# Designing a minibinder for a DUF1847 protein

The target is a DUF1847 domain-containing protein from Methanosarcinaceae.

Target sequence: MQCALCRNKECLVGKNCSVLKSGLEYNGENLKSIQISAWLESDSAKRTKLEEIAIYSKRLGYRKIGIAFCIEHEREARLVYDILSRYFEVFSVCCKVCSLEKESLGIKKTESQGFEAACNPIGQALLLNNDGTDLNIMLGLKTGYDILFAKCSEAPAITLPLLELPYLGDSEIDFIE

Starting binder: MDRVRVRVKARRRLRRRELVEEAERLARRLAREYSDVPYVDVMVSDDDDSEYIYAIAEKEGGRWRLFIYRFRAISQ

Predicted structure:
């Protein structure tokens, strides 16, 4: 398939140029999912990504949400946990879970002395699978770690970009004493 | 105590700006009172739980910084 190079776009007017039959796997949850997705897309309300994920999950009847996060983004993980815990049972796993040694994976340490934990996206996925999550959110996982997580996650996995958080601003606290 | 997490519901309807000011004020006060904790997490909601302001104070390079987020309640 070379749709990126297509100039005809006859699919917009009812022609199927693919080998796939019409009447695809849109039944049960998949049918509900595509209907909810179309509704979110067409709705004129301006929503954050996190609000959309919450609405999508609620309408599908999801109960358990997982958060796989980079430990550098603990603040954002606490925020997302607190927000989603109002609606769901929330589980979270940081990237350093199981305390795997970098050297045990053949990863070069930044310091020659002491212990350095490796990122463990597979451990994050397996632990959230054990919790039986219905959807997993990837929060601040860097390139490759997100791929490994998504590959091993039994539940659907979605990235919540840090820039999509409903941020209003920041300031320095200065105590006048 | 290793952390401070506080949730407050407004006693009357407040506009978003007022909710932000309340959350900031509370987070600054708690960061002063509990200067040995790594962070202070404050959530302030309006009187009907339709809007939430999250104020997170944490230490960055030995100084406190305050981060403000908003979440609009979703229907069930």
């Amino acid at each position: 398939m070379q749709c990126a190079l297509c100039r005809n776009k006859e699919c917009l007017v009812g022609k199927n140029c693919s080998v796939l039959k019409s009447g695809l796997e849109y039944n049960g949850e998949n049918l509900k999912s595509i209907q909810i997705s179309a509704w979110l897309e067409s709705d004129s309300a301006k929503r954050t990504k996190l609000e959309e994920i919450a609405i999508y999950s609620k309408r599908l009847g999801y109960r358990k949400i997982g958060i796989a996060f980079c430990i550098e983004h603990e603040r954002e993980a606490r925020l997302v946990y607190d927000i989603l815990s109002r609606y769901f049972e929330v589980f979270s796993v940081c990237c350093k879970v199981c305390s795997l040694e970098k050297e045990s994976l053949g990863i070069k340490k930044t310091e020659s002395q002491g212990f350095e934990a490796a990122c463990n996206p597979i451990g994050q996925a397996l632990l959230l699978n054990n919790d039986g999550t219905d959807l997993n959110i990837m929060l601040g996982l860097k390139t490759g770690y997100d791929i490994l997580f998504a590959k091993c996650s039994e539940a659907p996995a979605i990235t919540l970009p840090l820039l999509e958080l409903p941020y209003l601003g920041d300031s320095e606290i200065d105590f006048i004493e | 105590m290793d952390r401070v997490r506080v949730r407050v519901k407004a006693r009357r309807r407040l506009r978003r700006r007022e909710l932000v000011e309340e959350a900031e004020r509370l987070a600054r006060r708690l960061a002063r009172e509990y200067s040995d904790v790594p962070y202070v997490d404050v959530m302030v909601s309006d009187d009907d739980d339709s809007e939430y302001i999250y104020a997170i104070a944490e230490k960055e390079g030995g100084r406190w910084r305050l981060f403000i987020y908003r979440f609009r309640a979703i229907s069930q």

Every structure and every effect on binding described here is predicted by computation, not measured.

## Step 1: R28I/R65H/Y69D

The binder's helical Arg28 hydrogen-bonds to target Ser171 and touches Ile173. On the binder's fourth strand, Arg65 pairs with target Asp170, while Tyr69 hydrogen-bonds to target Arg75 and lies against Leu79, Pro166 and Tyr167. What do these three replacements do?

Predicted affinity is far lower, and the variant cannot be placed reliably. An aspartate probably suits Tyr69's largely nonpolar surroundings poorly, though all three replacements may contribute.

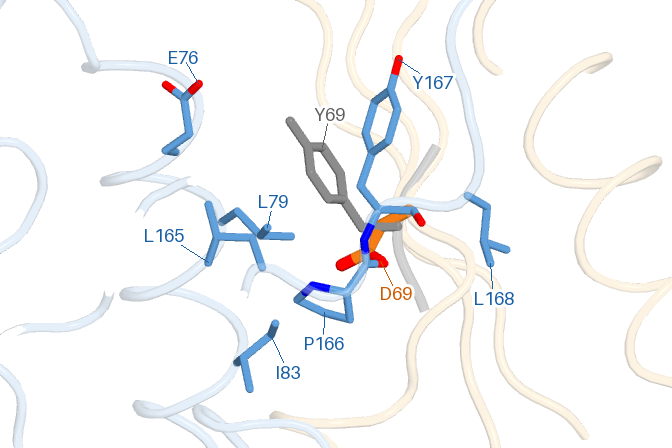
Y69D is overlaid on the earlier pose near target Leu79, Pro166 and Tyr167, with the old side chain gray, the new one orange and target residues blue. These views use one predicted model apiece and draw its polar contacts as dashes; only those that persist from model to model count as bonds in the text.

## Step 2: I56F/R63H/L66S

The binder's Ile56, on its third strand, touches target Arg75 and Leu79. Its Arg63 pairs with target Glu172, and its Leu66 rests against target Ile173 while bonding backbone to backbone with Ser171. How does the calculation respond?

It strongly disfavors the variant and finds no dependable binding geometry. Serine likely offers Ile173 too little nonpolar surface, but phenylalanine's bulk or the removed charge could also matter.

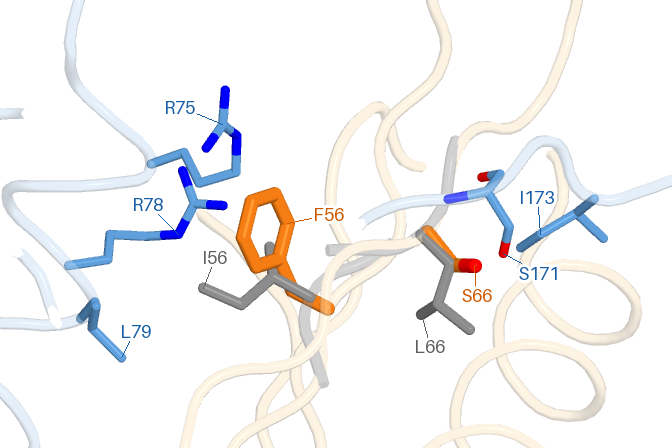
I56F and L66S are overlaid on the earlier pose near target Arg75, Leu79, Ser171 and Ile173.

## Step 3: D41N/Y52W

On the binder's second strand, Asp41 forms a salt bridge with target Arg78 but sits near the like-charged Asp82. On the third, Tyr52 touches and hydrogen-bonds to target Arg86. Will this pair help or hurt?

It is expected to hurt. Asn41 hydrogen-bonds to Asp82 but gives up Arg78, and Trp52 meets Arg86 without a hydrogen bond. The lost polar contacts may outweigh the relief from repulsion.

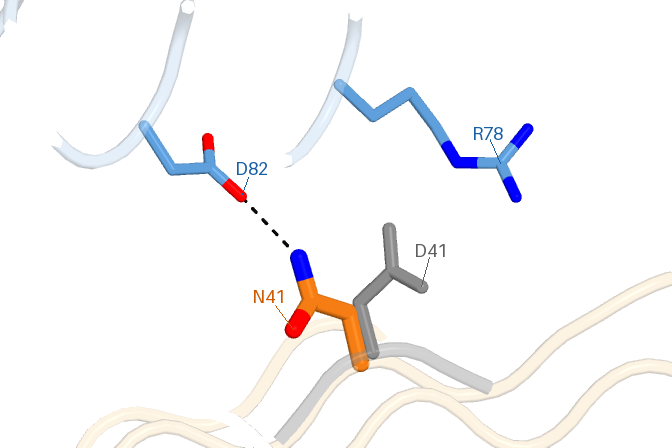
D41N is shown with target Arg78 and Asp82.

## Step 4: R65H/L66I

These binder neighbors face different target residues: Arg65 pairs with Asp170, and Leu66 contacts Ser171 and Ile173. What happens when both change?

The pair is predicted to destabilize the complex greatly. Ile66 keeps leucine's contacts, whereas His65 lies against target Glu172 and has no salt bridge to Asp170. Histidine is mostly uncharged, which makes it the likelier cause, although other contacts also shift.

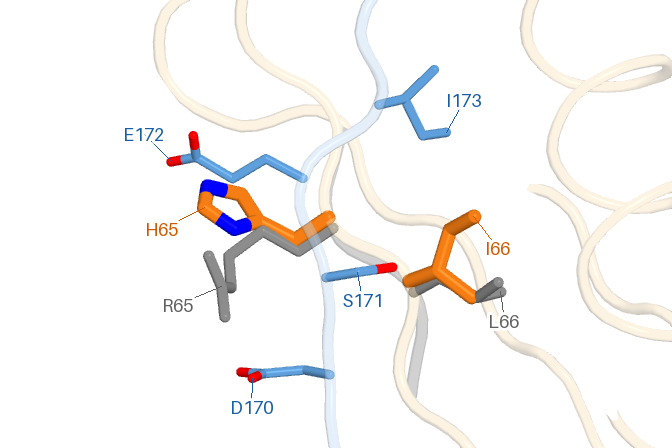
L66I and R65H are shown with target Asp170, Ser171, Glu172 and Ile173.

## Step 5: R5Y/L66A/Q76R

The binder's first-strand Arg5 pairs with target Asp82, close to the like-charged Arg78. Its Leu66 covers target Ile173, and its terminal Gln76 grazes target Lys58. Where does predicted affinity go?

It falls steeply, and the binder's position becomes uncertain. Alanine, like serine, may be too small to cover Ile173, and tyrosine cannot form a salt bridge. The effects cannot be separated.

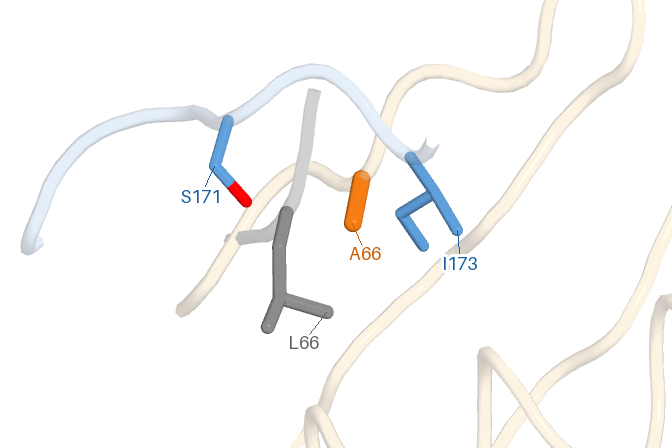
L66A is shown with target Ser171 and Ile173.

## Step 6: A31I/I56L/L66I

The binder's helical Ala31 only just reaches target Ile173 and Phe175. Its Ile56 contacts target Arg75 and Leu79, and its Leu66 contacts Ser171 and Ile173. Do these nonpolar exchanges matter?

The calculation favors them, and this variant becomes the current lead. Ile31 now rests against Phe175, while Leu56 and Ile66 keep the same partners. Binder Glu24 takes over from Arg28 in bonding to Ser171. Fuller nonpolar contact is a plausible explanation, though no replacement is isolated. L66I's presence here adds to the suspicion that R65H causes the loss in step 4.

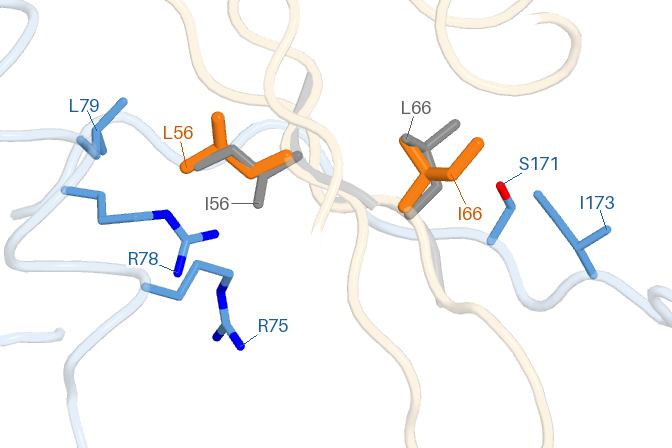
L66I and I56L are shown with target Arg75, Leu79, Ser171 and Ile173.

## Step 7: Y52Q/I66Q

In the current lead, Tyr52 touches and hydrogen-bonds to target Arg86, and Ile66 sits against target Ile173. How does glutamine fare at both sites?

It is expected to hurt badly, and no trustworthy complex emerges. Glutamine has length but a polar tip, so position 66 may need nonpolar character as well as size. Removing the ring beside Arg86 could add to the cost.

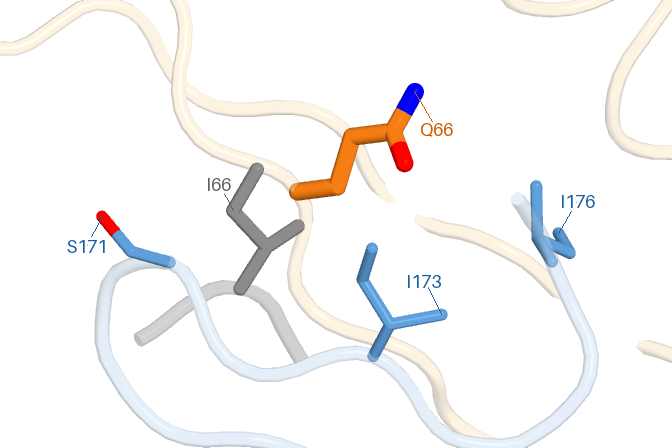
I66Q is shown with target Ser171, Ile173 and Ile176.

## Step 8: E24S/R65F/I68T

The binder's Glu24 hydrogen-bonds to target Ser171, and its Arg65 pairs with target Asp170 and touches Glu172. Its Ile68 bonds through the backbone to target Leu168 and Gly169, with its side chain against Leu168. What is the effect of replacing all three?

Predicted affinity is much lower, with the binding arrangement unresolved. Phenylalanine removes a positive charge beside two acidic residues, and threonine offers Leu168 less nonpolar surface. Either could contribute, as could the shorter Ser24.

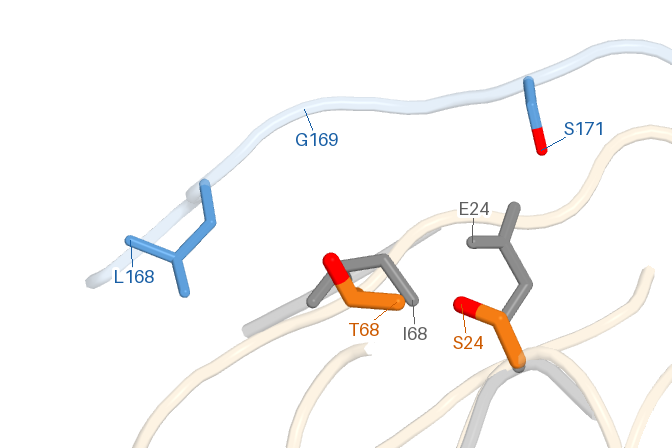
I68T and E24S are overlaid on the earlier pose near target Leu168, Gly169 and Ser171.

## Step 9: R7Y/I74L

The binder's first-strand Arg7 pairs with target Asp82. Ile74, in the binder's tail, touches target Ala54, Ile55 and Tyr87, and its backbone hydrogen-bonds to Tyr87. Is this variant favored?

The calculation disfavors it. Leu74 preserves those contacts, but Tyr7 only brushes target Asp82 and Arg86. The lost salt bridge is a possible cause, although binder Arg3 picks up one with Asp82, so the contacts give no clear answer.

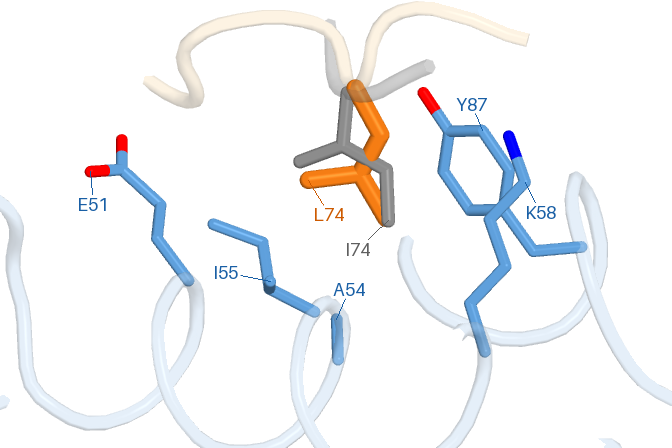
I74L is shown with target Ala54, Ile55 and Tyr87.

## Step 10: R32M/W64Y/I68T

The binder's helical Arg32 now scarcely meets target Phe175 and Glu177. Its Trp64 touches target Phe175 and shares a backbone bond with Ile173, while its Ile68 covers target Leu168. What follows from these replacements?

They are predicted to destabilize the complex severely, leaving its geometry in doubt. Tyr64 and Thr68 both shrink side chains along the paired strands, which may weaken packing. I68T has now appeared in two large predicted losses, though never alone.

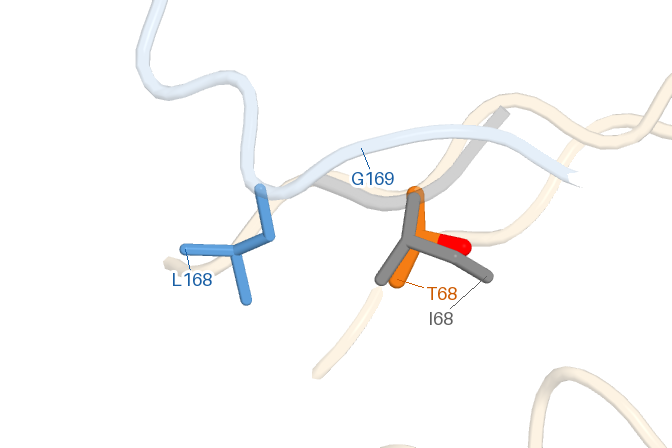
I68T is overlaid on the earlier pose near target Leu168 and Gly169.

## Step 11: R5K/D41N/I68L

The binder's Arg5 and Asp41 form salt bridges with target Asp82 and Arg78, respectively, and its Ile68 lies against target Leu168. How do three chemically similar side chains perform?

Predicted affinity drops sharply. Lys5 keeps its salt bridge, but Asn41 again trades Arg78 for a hydrogen bond to Asp82. Leu68 retains the backbone bonds yet loses the packing with Leu168, and binder Tyr69 loses its bond to target Arg75. Together these suggest that both charge at 41 and shape at 68 matter.

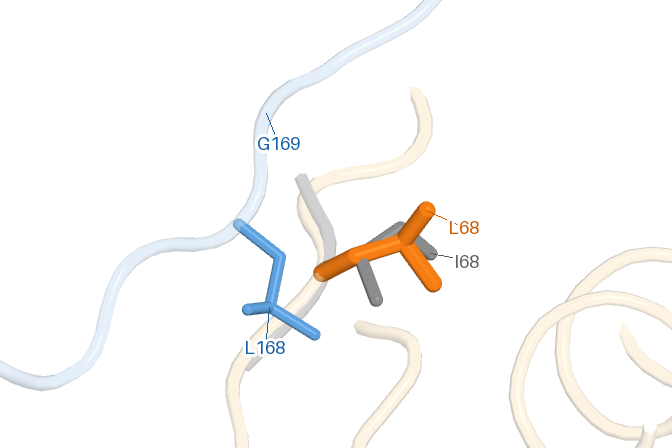
I68L is shown with target Leu168 and Gly169.

## Step 12: D41E/Y54M/S75D

The binder's Asp41 pairs with target Arg78, its third-strand Tyr54 spans target Leu79, Asp82 and Ile83, and its Ser75 grazes target Lys58. Does the complex gain or lose?

The variant is heavily disfavored by the calculation. Glu41 lacks the Arg78 salt bridge and sits near the like-charged Asp82, so a negative charge alone seems insufficient. Met54 reaches only Leu79, probably covering the target helix less well than a broad ring. Asp75 makes just a glancing contact with target Tyr87.

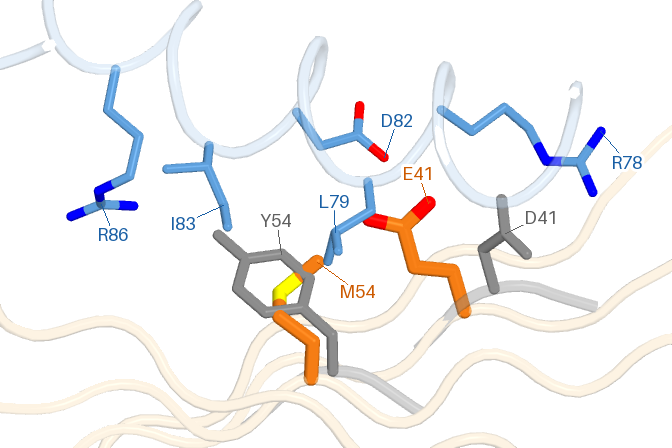
Y54M and D41E are shown with target Arg78, Leu79, Asp82 and Ile83.

## Step 13: L56K/F67L/R72G

The binder's Leu56 touches target Arg75 and Leu79, and its fourth-strand Phe67 lies against target Arg75, Tyr167 and Asp170. Its Arg72 makes only faint contact with target Lys46 and Glu51. What should be expected here?

The replacements are expected to hurt greatly, and the binder finds no reliable placement. Lys56 would bring a positive charge near Arg75, Leu67 removes an aromatic face, and Gly72 may loosen the strand. Their individual shares are unknown.

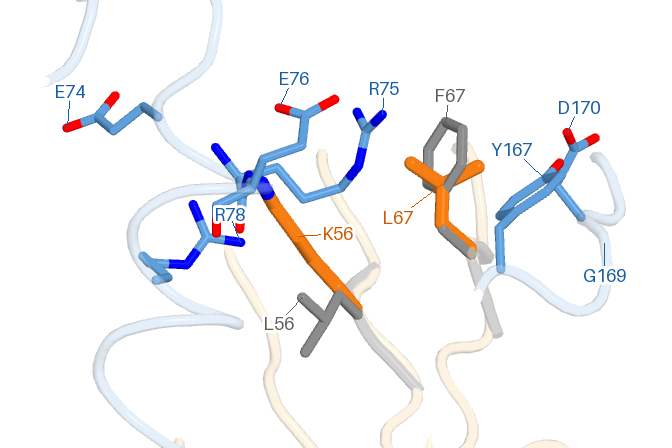
F67L and L56K are overlaid on the earlier pose near target Arg75, Arg78, Tyr167 and Asp170.

## Step 14: R70A/A73G

The binder's Arg70 bonds backbone to backbone with target Pro166 and touches Leu168. Ala73, in the binder's tail, brushes target Tyr87. What does trimming both do?

It is predicted to stabilize the complex, and both replacements enter the current lead. Ala70 and Gly73 keep the same contacts, which leaves the gain unexplained. The long arginine side chain appears unnecessary for the strand pairing.

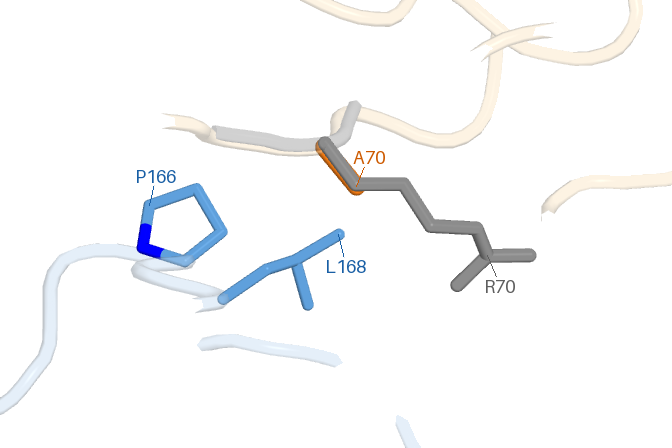
R70A is shown with target Pro166 and Leu168.

## Step 15: E24L/R28Y

On the binder's helix, Glu24 hydrogen-bonds to target Ser171 and Arg28 touches target Ile173. How does a less polar helix face compare?

Predicted affinity is lower. Tyr28 still meets Ile173, but Leu24 cannot hydrogen-bond through its side chain and hardly reaches Ser171. Binder Arg72 also loses a salt bridge to target Glu51. Ser171 may be better served by a polar partner.

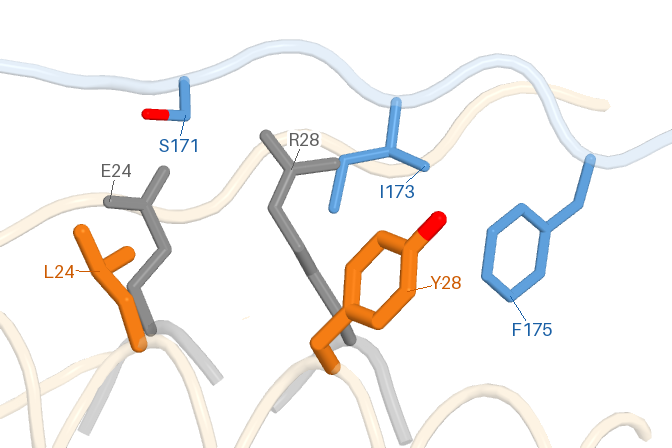
R28Y and E24L are shown with target Ser171, Ile173 and Phe175.

## Step 16: R5K/Y52W/I68Y

The binder's Arg5 pairs with target Asp82, and its Tyr52 now rests against target Arg86 without a hydrogen bond. Its Ile68 contacts target Leu168 and Gly169. What does the calculation make of this combination?

It favors the variant, which becomes the current lead. Lys5 and Trp52 keep their partners. Tyr68 preserves the backbone bonds and Leu168 packing while adding contact with target Asp170 and a hydrogen bond to Ser171. Binder Arg16 also meets Leu168. Tyrosine's reach is the likeliest explanation, though it is not tested alone. R5K and Y52W each appear earlier in disfavored variants containing D41N, which strengthens the case for keeping Asp41.

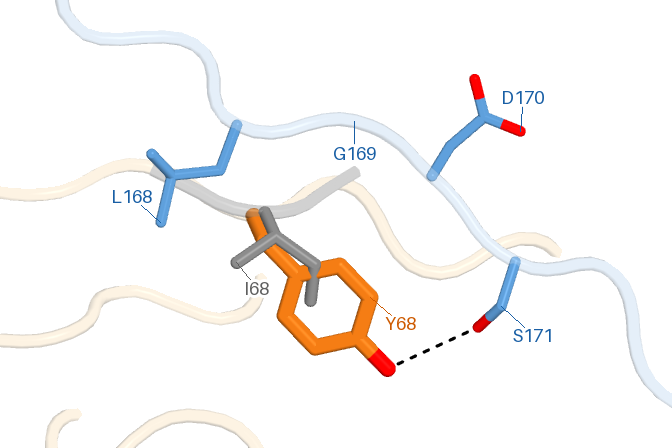
I68Y is shown with target Leu168, Gly169, Asp170 and Ser171.

## What the predictions favor

The best design comes from step 16 and carries R5K/A31I/Y52W/I56L/L66I/I68Y/R70A/A73G. The calculation favors it strongly over the start and models its interface with confidence.

Final binder: MDRVKVRVKARRRLRRRELVEEAERLARRLIREYSDVPYVDVMVSDDDDSEWIYALAEKEGGRWRIFYYAFRGISQ

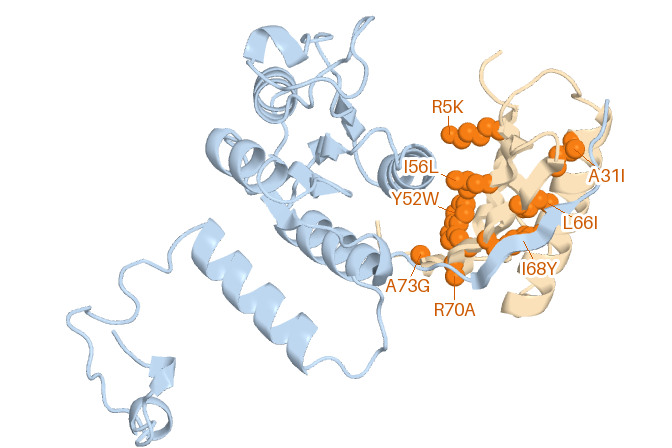
The final complex shows the target in pale blue and the binder in pale orange, with side chains that differ from the start as orange spheres.

The predictions favor a binder strand whose positions 64, 66, 68 and 70 pair through the backbone with the target between Pro166 and Ile173. Along it, they favor isoleucine or leucine at 66 against target Ile173, supported by Ile31, and tyrosine at 68 to reach both target Leu168 and Ser171. Alanine suffices at 70. The binder's aromatic Trp64, Phe67 and Tyr69 seem worth keeping.

Against the target's helices, the preferred design places Tyr54 and an aliphatic residue at 56 over target Leu79, and a ring at 52 against target Arg86. Binder Phe71 and Ile74 cover the patch around target Tyr87, although Phe71 is never varied. The favored charge pairs are binder Arg65 with target Asp170, binder Asp41 with target Arg78, and a basic residue at binder position 5 with target Asp82.

The predictions argue against small or polar residues at 66, threonine or leucine at 68, losing Arg65, and even close substitutes for Asp41. Because every step combines replacements, each of these preferences remains an inference.